Scientist: The target is an acyltransferase from Pseudoalteromonas.

Target sequence: MDSTSGAPFPNDVVKLTSAKRPNFDTGKIVIGNNACLQGTCIVAYESVCIGNNALFGSNVVIMDCDGHTLQHRFNEDEVARLSVRPVVIGDDVWVGYGAIILKGVTIGDNAVIGAGSVVHCDVPSGGVVAGNPAKLIKRHS

Starting binder: GATLRAEVLTGRPVDRNARGGRRVEPTLRLVLRDGSRSQTFYIELTAIVYDEDDDPDDPTAENVLILVIDDREFEIVVRASVETGDPLAEITEN

Predicted complex (target, then binder):
């Protein structure tokens, strides 16, 4: 795994966060073999799983929780009401520079995520998505 | 089998009296060795902790990362040294 940025892109060191909530196990981050992550930020309240041979451009963000609720933010019980949904990224996935992968998303094997995309829905195996919100452009094999 | 070791690269003693942010968030150099092969990772470990019992004066306050690599689960725990404030990292394989 190469966790440093490649020139000529703006990069930071890979940042990993396992969130801890009362009465929940600490979040888990799973990274497959031969991953190439460059300045990627991963936040796991429950789990974020990345398969083998992942190729990420710089400044990708992955989170399995929005960090807040839609209503009644800052009430005492907000943490207990958080919607946490694991993220699963398959094998041989290419994630473009600056993409954001949101809670509950499953990305199938061999998928390609366009640079700067905001992914909030599942991507089928071999799917190519782009945009905000990301939409399926085509599917390759 | 493979072993995972951590070296703290950054983190100087800081004023531990600061309210609301006493957990250290160092950059670590992780080395995964498997026989004569090794892989090196540079990661910044950060914390999001909602434990209401989090005491900023508690010398045992910890940042924990649960990281699975090579199908092996590691618990990486970082805390500040009680004596010096220096970040210390310990790894346990589950």
């Amino acid at each position: 795994m190469d966790s440093t940025s490649g020139a000529p892109f703006p990069n930071d060191v890979v940042k990993l966060t396992s969130a801890k909530r009362p009465n929940f196990d600490t979040g888990k981050i799973v990274i497959g073999n031969n991953a190439c992550l460059q300045g990627t930020c991963i936040v796991a309240y429950e789990s974020v799983c990345i398969g083998n041979n992942a190729l990420f451009g710089s400044n990708v963000v992955i989170m399995d929780c929005d960090g807040h609720t839609l209503q009644h933010r800052f009430n005492e019980d907000e943490v207990a009401r958080l919607s946490v949904r694991p993220v699963v990224i398959g094998d041989d996935v290419w994630v473009g520079y600056g993409a954001i992968i949101l809670k509950g998303v499953t990305i199938g094997d061999n998928a390609v995520i366009g640079a700067g995309s905001v992914v909030h829905c599942d991507v089928p195996s071999g799917g190519v998505v782009a945009g905000n919100p990301a939409k399926l452009i085509k599917r390759h094999s | 089998g493979a072993t995972l070791r951590a070296e703290v690269l950054t983190g100087r003693p800081v004023d531990r009296n600061a309210r609301g942010g006493r957990r250290v968030e160092p950059t670590l150099r992780l080395v995964l060795r498997d026989g004569s092969r090794s892989q090196t990772f540079y990661i910044e470990l950060t914390a999001i902790v909602y434990d209401e019992d989090d005491d900023p004066d508690d010398p045992t306050a910890e940042n924990v990362l649960i990281l699975v690599i090579d199908d092996r689960e590691f618990e990486i725990v970082v805390r500040a040294s009680v004596e010096t404030g220096d970040p210390l990292a310990e790894i346990t394989e589950n």

Colleague: All structures and binding effects here are computed predictions, not measurements.

Scientist: What happens if the binder changes glutamine 39 to methionine, leucine 65 to glutamate and aspartate 70 to threonine?

Colleague: That mutant is predicted to bind much more weakly. It has no reliable pose, so its contacts are unknown. Leu65 lay against target Leu16, where a charge may be unwelcome. The starting binder remains the working design.

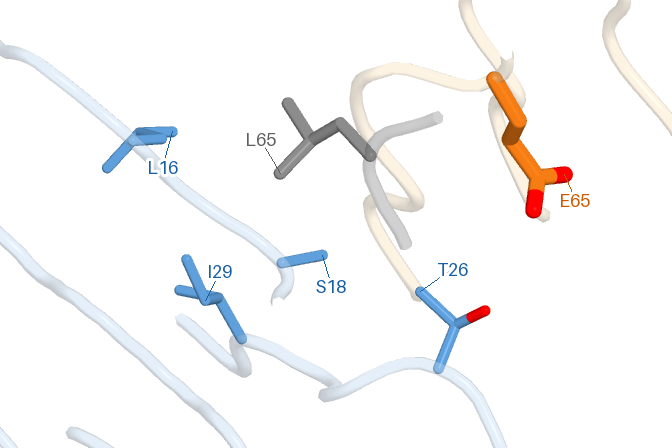
Leucine 65 to glutamate, overlaid on the earlier pose, with the old side chain gray, the new orange, and target residues including Leu16 and Ile29 blue. Only one of the repeated predictions is pictured each time, with dashes for its possible hydrogen bonds; some don't hold up in repeat predictions, and the text doesn't count them.

Scientist: And isoleucine 43 to methionine, isoleucine 48 to leucine and valine 68 to isoleucine?

Colleague: Together they are predicted to be harmful. The pose shifts: binder residue 43 loses target Leu16, residue 48 loses target Thr17, and residue 68 moves from target Lys28 and Val30 to Gly32 and Asn33. All remain hydrophobic, suggesting that shape matters too.

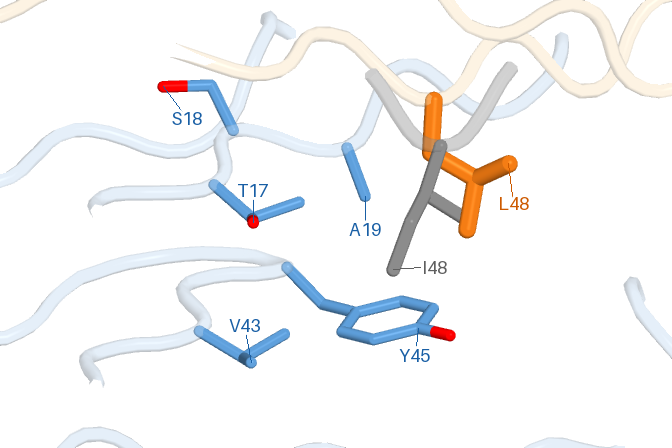
Isoleucine 48 to leucine beside target Thr17, Ser18 and Ala19.

Scientist: What about isoleucine 48 to tryptophan, valine 49 to tyrosine and valine 64 to tyrosine?

Colleague: This mutant is predicted to bind far more weakly. Trp48 keeps the old packing, Tyr49 meets target Lys20, and Tyr64 hydrogen-bonds to target Thr26. Hydrogen bonds to target Met1 and Thr17 disappear, but the contacts hardly explain so large a drop.

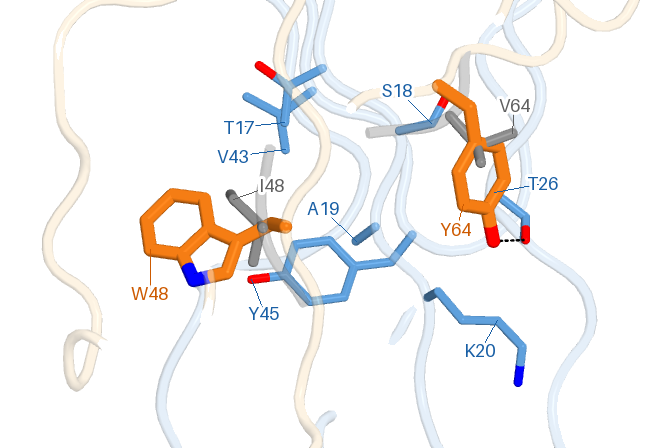
Isoleucine 48 to tryptophan and valine 64 to tyrosine, with target Thr17, Ala19 and Thr26.

Scientist: Isoleucine 48 to threonine, valine 64 to threonine and leucine 65 to asparagine?

Colleague: The set is predicted to be very harmful, and no dependable pose emerges. Ile48 covered target Thr17 and Ala19, and Leu65 covered target Leu16. Polar replacements probably bury that surface less well.

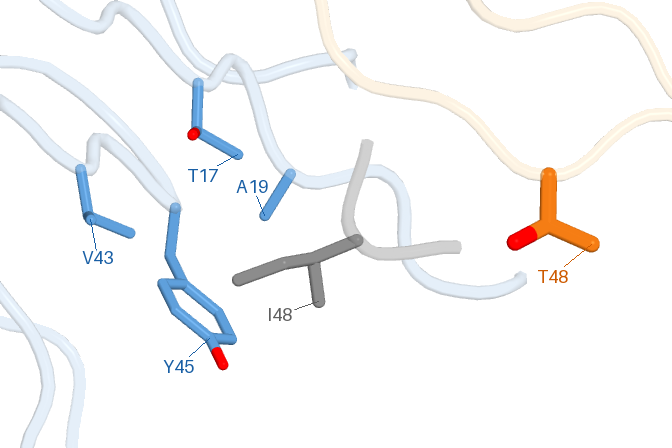
Isoleucine 48 to threonine, overlaid on the earlier pose, near target Thr17 and Ala19.

Scientist: How about isoleucine 48 to glutamine, tyrosine 50 to isoleucine and isoleucine 69 to tyrosine?

Colleague: Much weaker binding is predicted. In a shifted pose, Gln48 loses the packing against target Thr17 and Ala19. Ile50 still sits among target Arg21, Tyr45 and Val79 but has no hydroxyl to bond with that tyrosine. Either loss may contribute. Binder Tyr69 only grazes target Asn33.

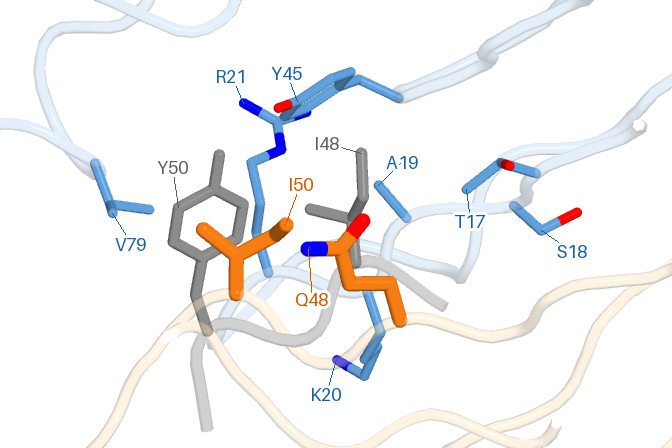
Tyrosine 50 to isoleucine and isoleucine 48 to glutamine, with target Ala19, Arg21, Tyr45 and Val79.

Scientist: Isoleucine 66 to asparagine with leucine 67 to phenylalanine?

Colleague: The pair is predicted to be very harmful. Asn66 keeps its backbone bond to target Ile29 but loses target Ser18 and Thr26. Leu67 rested against target Ile29 and Ile31, whereas the bulkier phenylalanine merely brushes Ile29, suggesting a poorer fit.

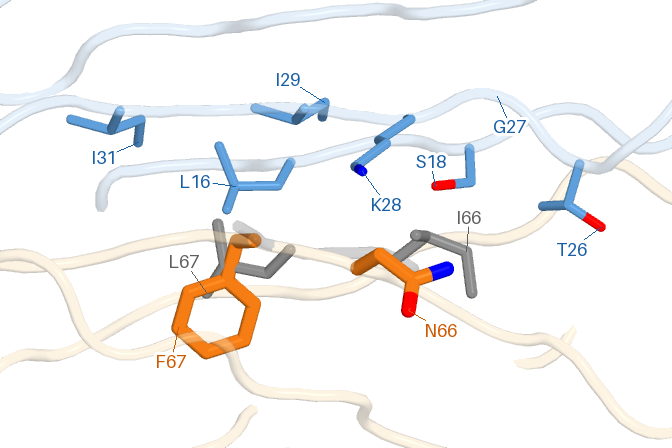
Isoleucine 66 to asparagine and leucine 67 to phenylalanine, with target Thr26, Lys28, Ile29 and Ile31.

Scientist: What do phenylalanine 41 to methionine and isoleucine 48 to tryptophan do?

Colleague: The mutant is predicted to bind more weakly. Binder residue 41 still touches target Met1, but Trp48 loses target Ala19, and binder Thr46 loses its hydrogen bond to target Thr17. The large ring may sit awkwardly along this strand.

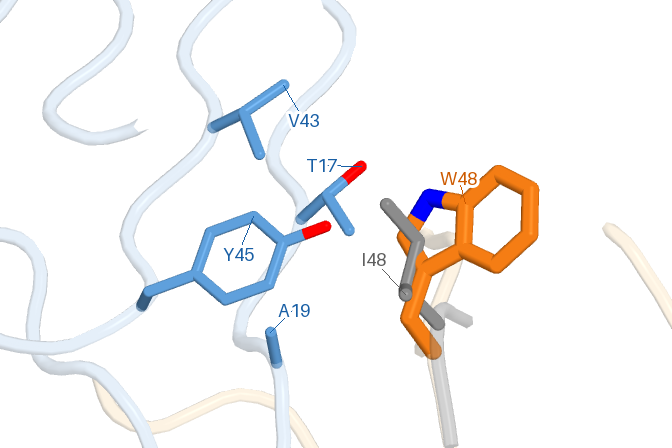
Isoleucine 48 to tryptophan near target Thr17, Ala19 and Tyr45.

Scientist: Threonine 27 to serine and isoleucine 43 to leucine?

Colleague: These swaps are predicted to be harmful. Ser27 gives up a faint contact with target Val13. Leu43, like methionine earlier, keeps target Val14 but loses Leu16, which binder Leu45 now meets. Isoleucine's branching may fit better here.

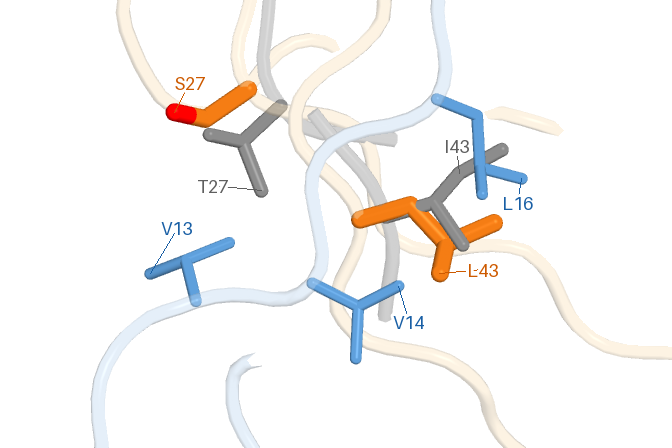
Isoleucine 43 to leucine and threonine 27 to serine, with target Val13, Val14 and Leu16.

Scientist: And isoleucine 43 to phenylalanine with tyrosine 50 to aspartate?

Colleague: That one is predicted to bind far more weakly. Phe43 retains target Val14 and Leu16, but Asp50 no longer reaches target Arg21 or Tyr45. A short carboxylate is probably a poor substitute for the ring, although contacts with target Met1 and Ser3 also vanish.

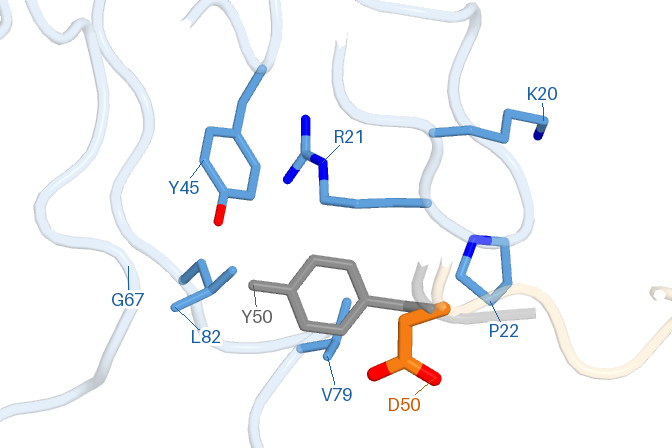
Tyrosine 50 to aspartate near target Arg21, Tyr45 and Val79.

Scientist: Threonine 46 to aspartate, valine 64 to histidine and isoleucine 66 to valine?

Colleague: The combination is predicted to be harmful. Asp46 gains a salt bridge to target Lys15, His64 meets target Lys28, and Val66 trades target Ser18 and Thr26 for Val30 and Ile31. These contacts offer no clear reason for the decline.

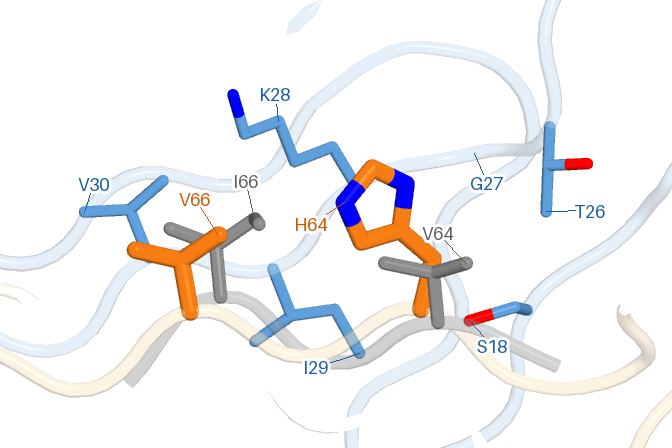
Isoleucine 66 to valine and valine 64 to histidine near target Thr26, Lys28 and Val30, with the old binder overlaid on the new pose.

Scientist: What about arginine 19 to leucine and valine 68 to asparagine?

Colleague: This mutant is predicted to bind much more tightly and becomes the working design. Binder Arg19, in a loop, had no stable contact, while Leu19 nestles against target His68, Glu78, Val79 and Leu82. The pose shifts, and binder residue 68 leaves target Lys28 and Val30 for Gly32 and Asn33, its new amide bonding to the backbone of target Ile31. Burying the leucine plausibly helps, but neither swap is tested alone.

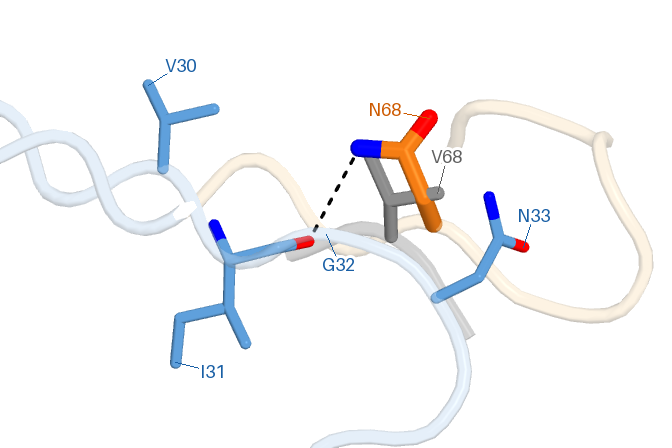
Valine 68 to asparagine near target Ile31, Gly32 and Asn33, with the old binder overlaid on the new pose.

Scientist: From there, asparagine 17 to aspartate, proline 26 to threonine and leucine 32 to tyrosine?

Colleague: They are predicted to be helpful, and all join the working design. None of these positions holds a steady target contact before or after, so contacts don't explain the gain. Replacing proline, which lacks a backbone hydrogen-bond donor, might steady the binder's second strand.

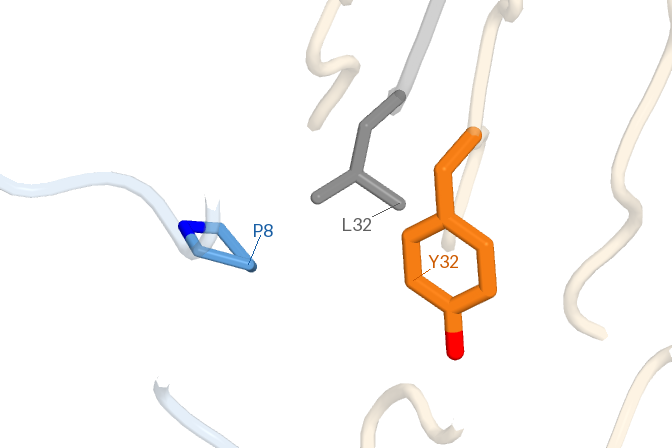
Leucine 32 to tyrosine, with target Pro8.

Scientist: Glutamate 44 to tryptophan and tyrosine 50 to tryptophan?

Colleague: The mutant is predicted to bind more weakly than the new working design. Trp44 loses a backbone bond to target Val14. Trp50 adds packing against target Pro22 but drops the hydrogen bond to target Tyr45. Those losses may outweigh the gains, which include a salt bridge from binder Asp51 to target Lys20.

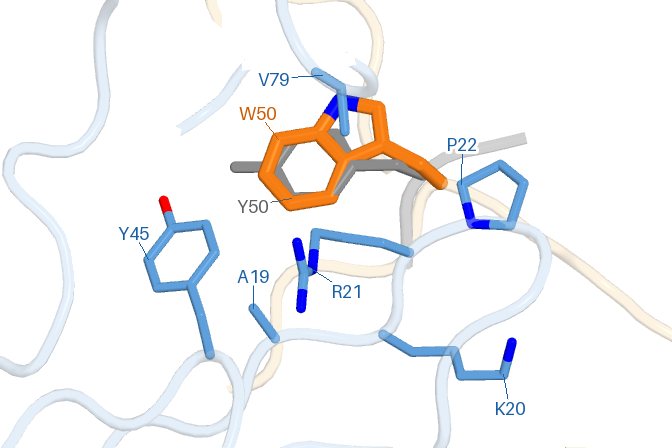
Tyrosine 50 to tryptophan among target Arg21, Pro22, Tyr45 and Val79.

Scientist: How do phenylalanine 41 to leucine and leucine 67 to isoleucine fare?

Colleague: They are predicted to be harmless, with no real gain, so they aren't kept. Leu41 reaches target Met1, which Phe41 no longer holds in this pose, while Ile67 loosens the contact with target Ile31. The effects may cancel, or both may be small.

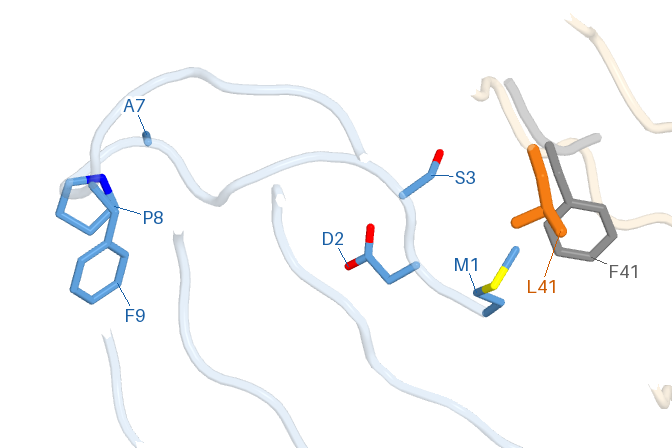
Phenylalanine 41 to leucine near target Met1, Ser3 and Phe9.

Scientist: Glutamine 39 to leucine and tyrosine 50 to lysine?

Colleague: Weaker binding is predicted. Binder residue 39 has no lasting target contact either way. Lys50 preserves the packing but loses the hydrogen bond to target Tyr45, and binder Leu19 slips off target Glu78, Val79 and Leu82. Binder Tyr50 may therefore help seat that loop.

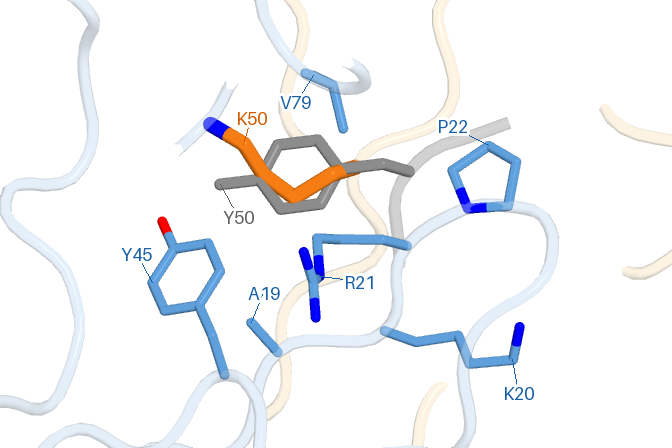
Tyrosine 50 to lysine beside target Arg21, Tyr45 and Val79.

Scientist: And isoleucine 43 to lysine with tyrosine 50 to alanine?

Colleague: That pair is predicted to be very harmful, leaving no trustworthy pose. Lysine brings a charge to where Ile43 met target Leu16, and alanine removes the ring that lay against target Arg21, Tyr45 and Val79. Either could be costly.

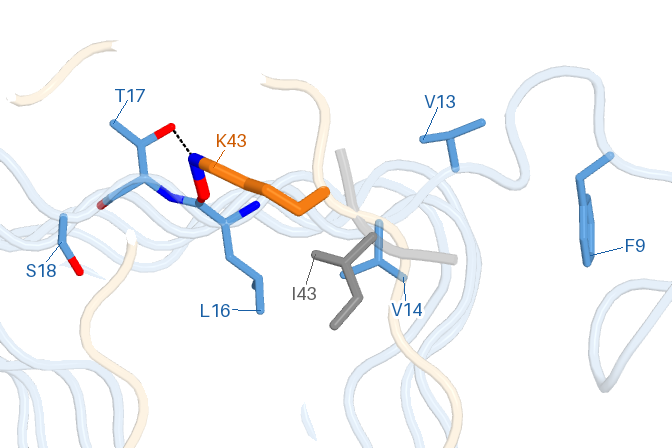
Isoleucine 43 to lysine near target Val14 and Leu16.

Scientist: Alanine 18 to phenylalanine, valine 64 to tyrosine and leucine 67 to isoleucine?

Colleague: This mutant is predicted to bind about as tightly, so the working design stands. Phe18 touches target Phe74 as alanine did, Tyr64 exchanges packing against target Thr26 for a backbone bond to target Ser18, and Ile67 moves from target Ile31 to Met1. The extra bulk brings no evident benefit in this combination.

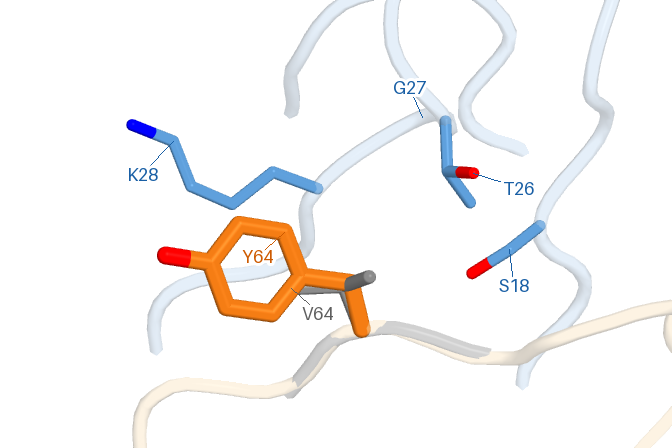
Valine 64 to tyrosine near target Ser18, Thr26 and Lys28.

Scientist: What about alanine 18 to proline, leucine 19 to arginine and tyrosine 50 to glutamate?

Colleague: The result is predicted to bind much more weakly. Pro18 loses target Phe74. Arg19 forms a salt bridge with target Glu78 and a bond to target Gly67, but loses target Leu82. Glu50 still bonds to target Tyr45 yet leaves target Arg21. Polar contacts apparently don't make up for the lost packing.

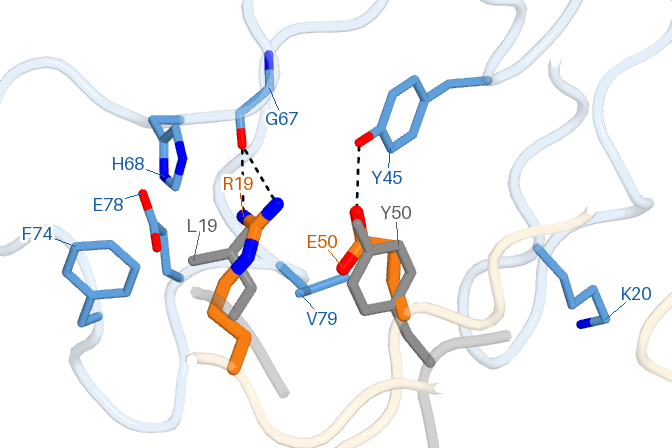
Tyrosine 50 to glutamate and leucine 19 to arginine, with target Tyr45, His68, Glu78 and Val79.

Scientist: Tyrosine 42 to glutamine and aspartate 70 to arginine?

Colleague: The pair is predicted to be harmless but no improvement, and isn't kept. Tyr42 only skimmed target Val13 and Val14, while Gln42 makes a backbone bond to target Ser3. Binder residue 70 bonds to target Asn33 through its backbone either way, which may explain why reversing its charge is tolerated.

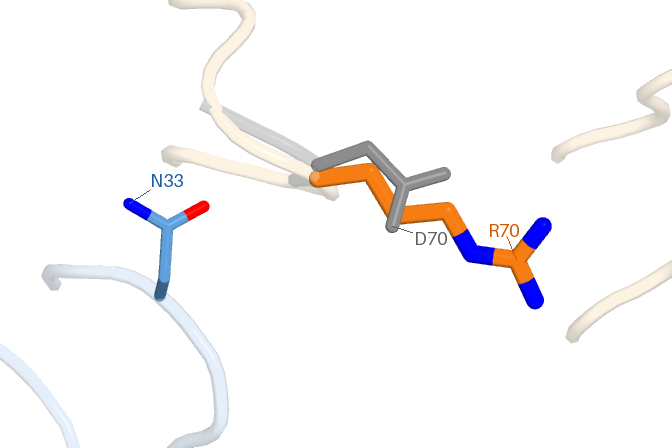
Aspartate 70 to arginine beside target Asn33.

Scientist: Which design comes out best overall?

Colleague: The working design carrying arginine 19 to leucine, valine 68 to asparagine, asparagine 17 to aspartate, proline 26 to threonine and leucine 32 to tyrosine. It is predicted to bind much more tightly than the start, with a confidently modelled interface.

Final binder: GATLRAEVLTGRPVDRDALGGRRVETTLRLVYRDGSRSQTFYIELTAIVYDEDDDPDDPTAENVLILNIDDREFEIVVRASVETGDPLAEITEN

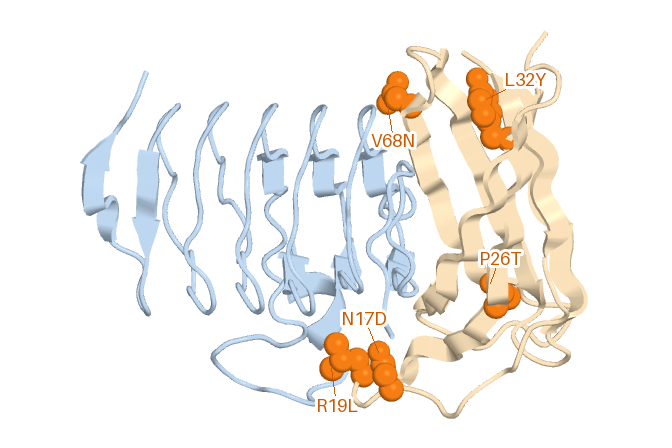
The whole final complex, with the target pale blue, the binder pale orange and side chains that differ from the start as orange spheres.

Scientist: So what does this target want from a binder?

Colleague: The predictions favor two binder strands pairing backbone to backbone with the target: residues 44 to 50 along target Val14 to Lys20, and residues 64 to 68 along target Ile29 to Ile31. Aliphatic side chains back up that pairing, with binder Ile43, Leu45 and Leu65 on target Leu16, binder Ile48 on target Thr17 and Ala19, and binder Ile66 and Leu67 on target Val30 and Ile31.

At binder position 50 they favor tyrosine, which both packs and hydrogen-bonds to target Tyr45. The largest predicted gain pairs a loop leucine at binder position 19, against the patch around target Val79, with an asparagine at 68 that bonds to the target's backbone.

They disfavor polar or charged replacements at the hydrophobic positions, and every mutant that replaces binder Ile43, Ile48 or Tyr50, even with a similar residue. Extra rings or salt bridges don't guarantee a predicted gain. Because the swaps always come in groups, each single-position preference remains an inference.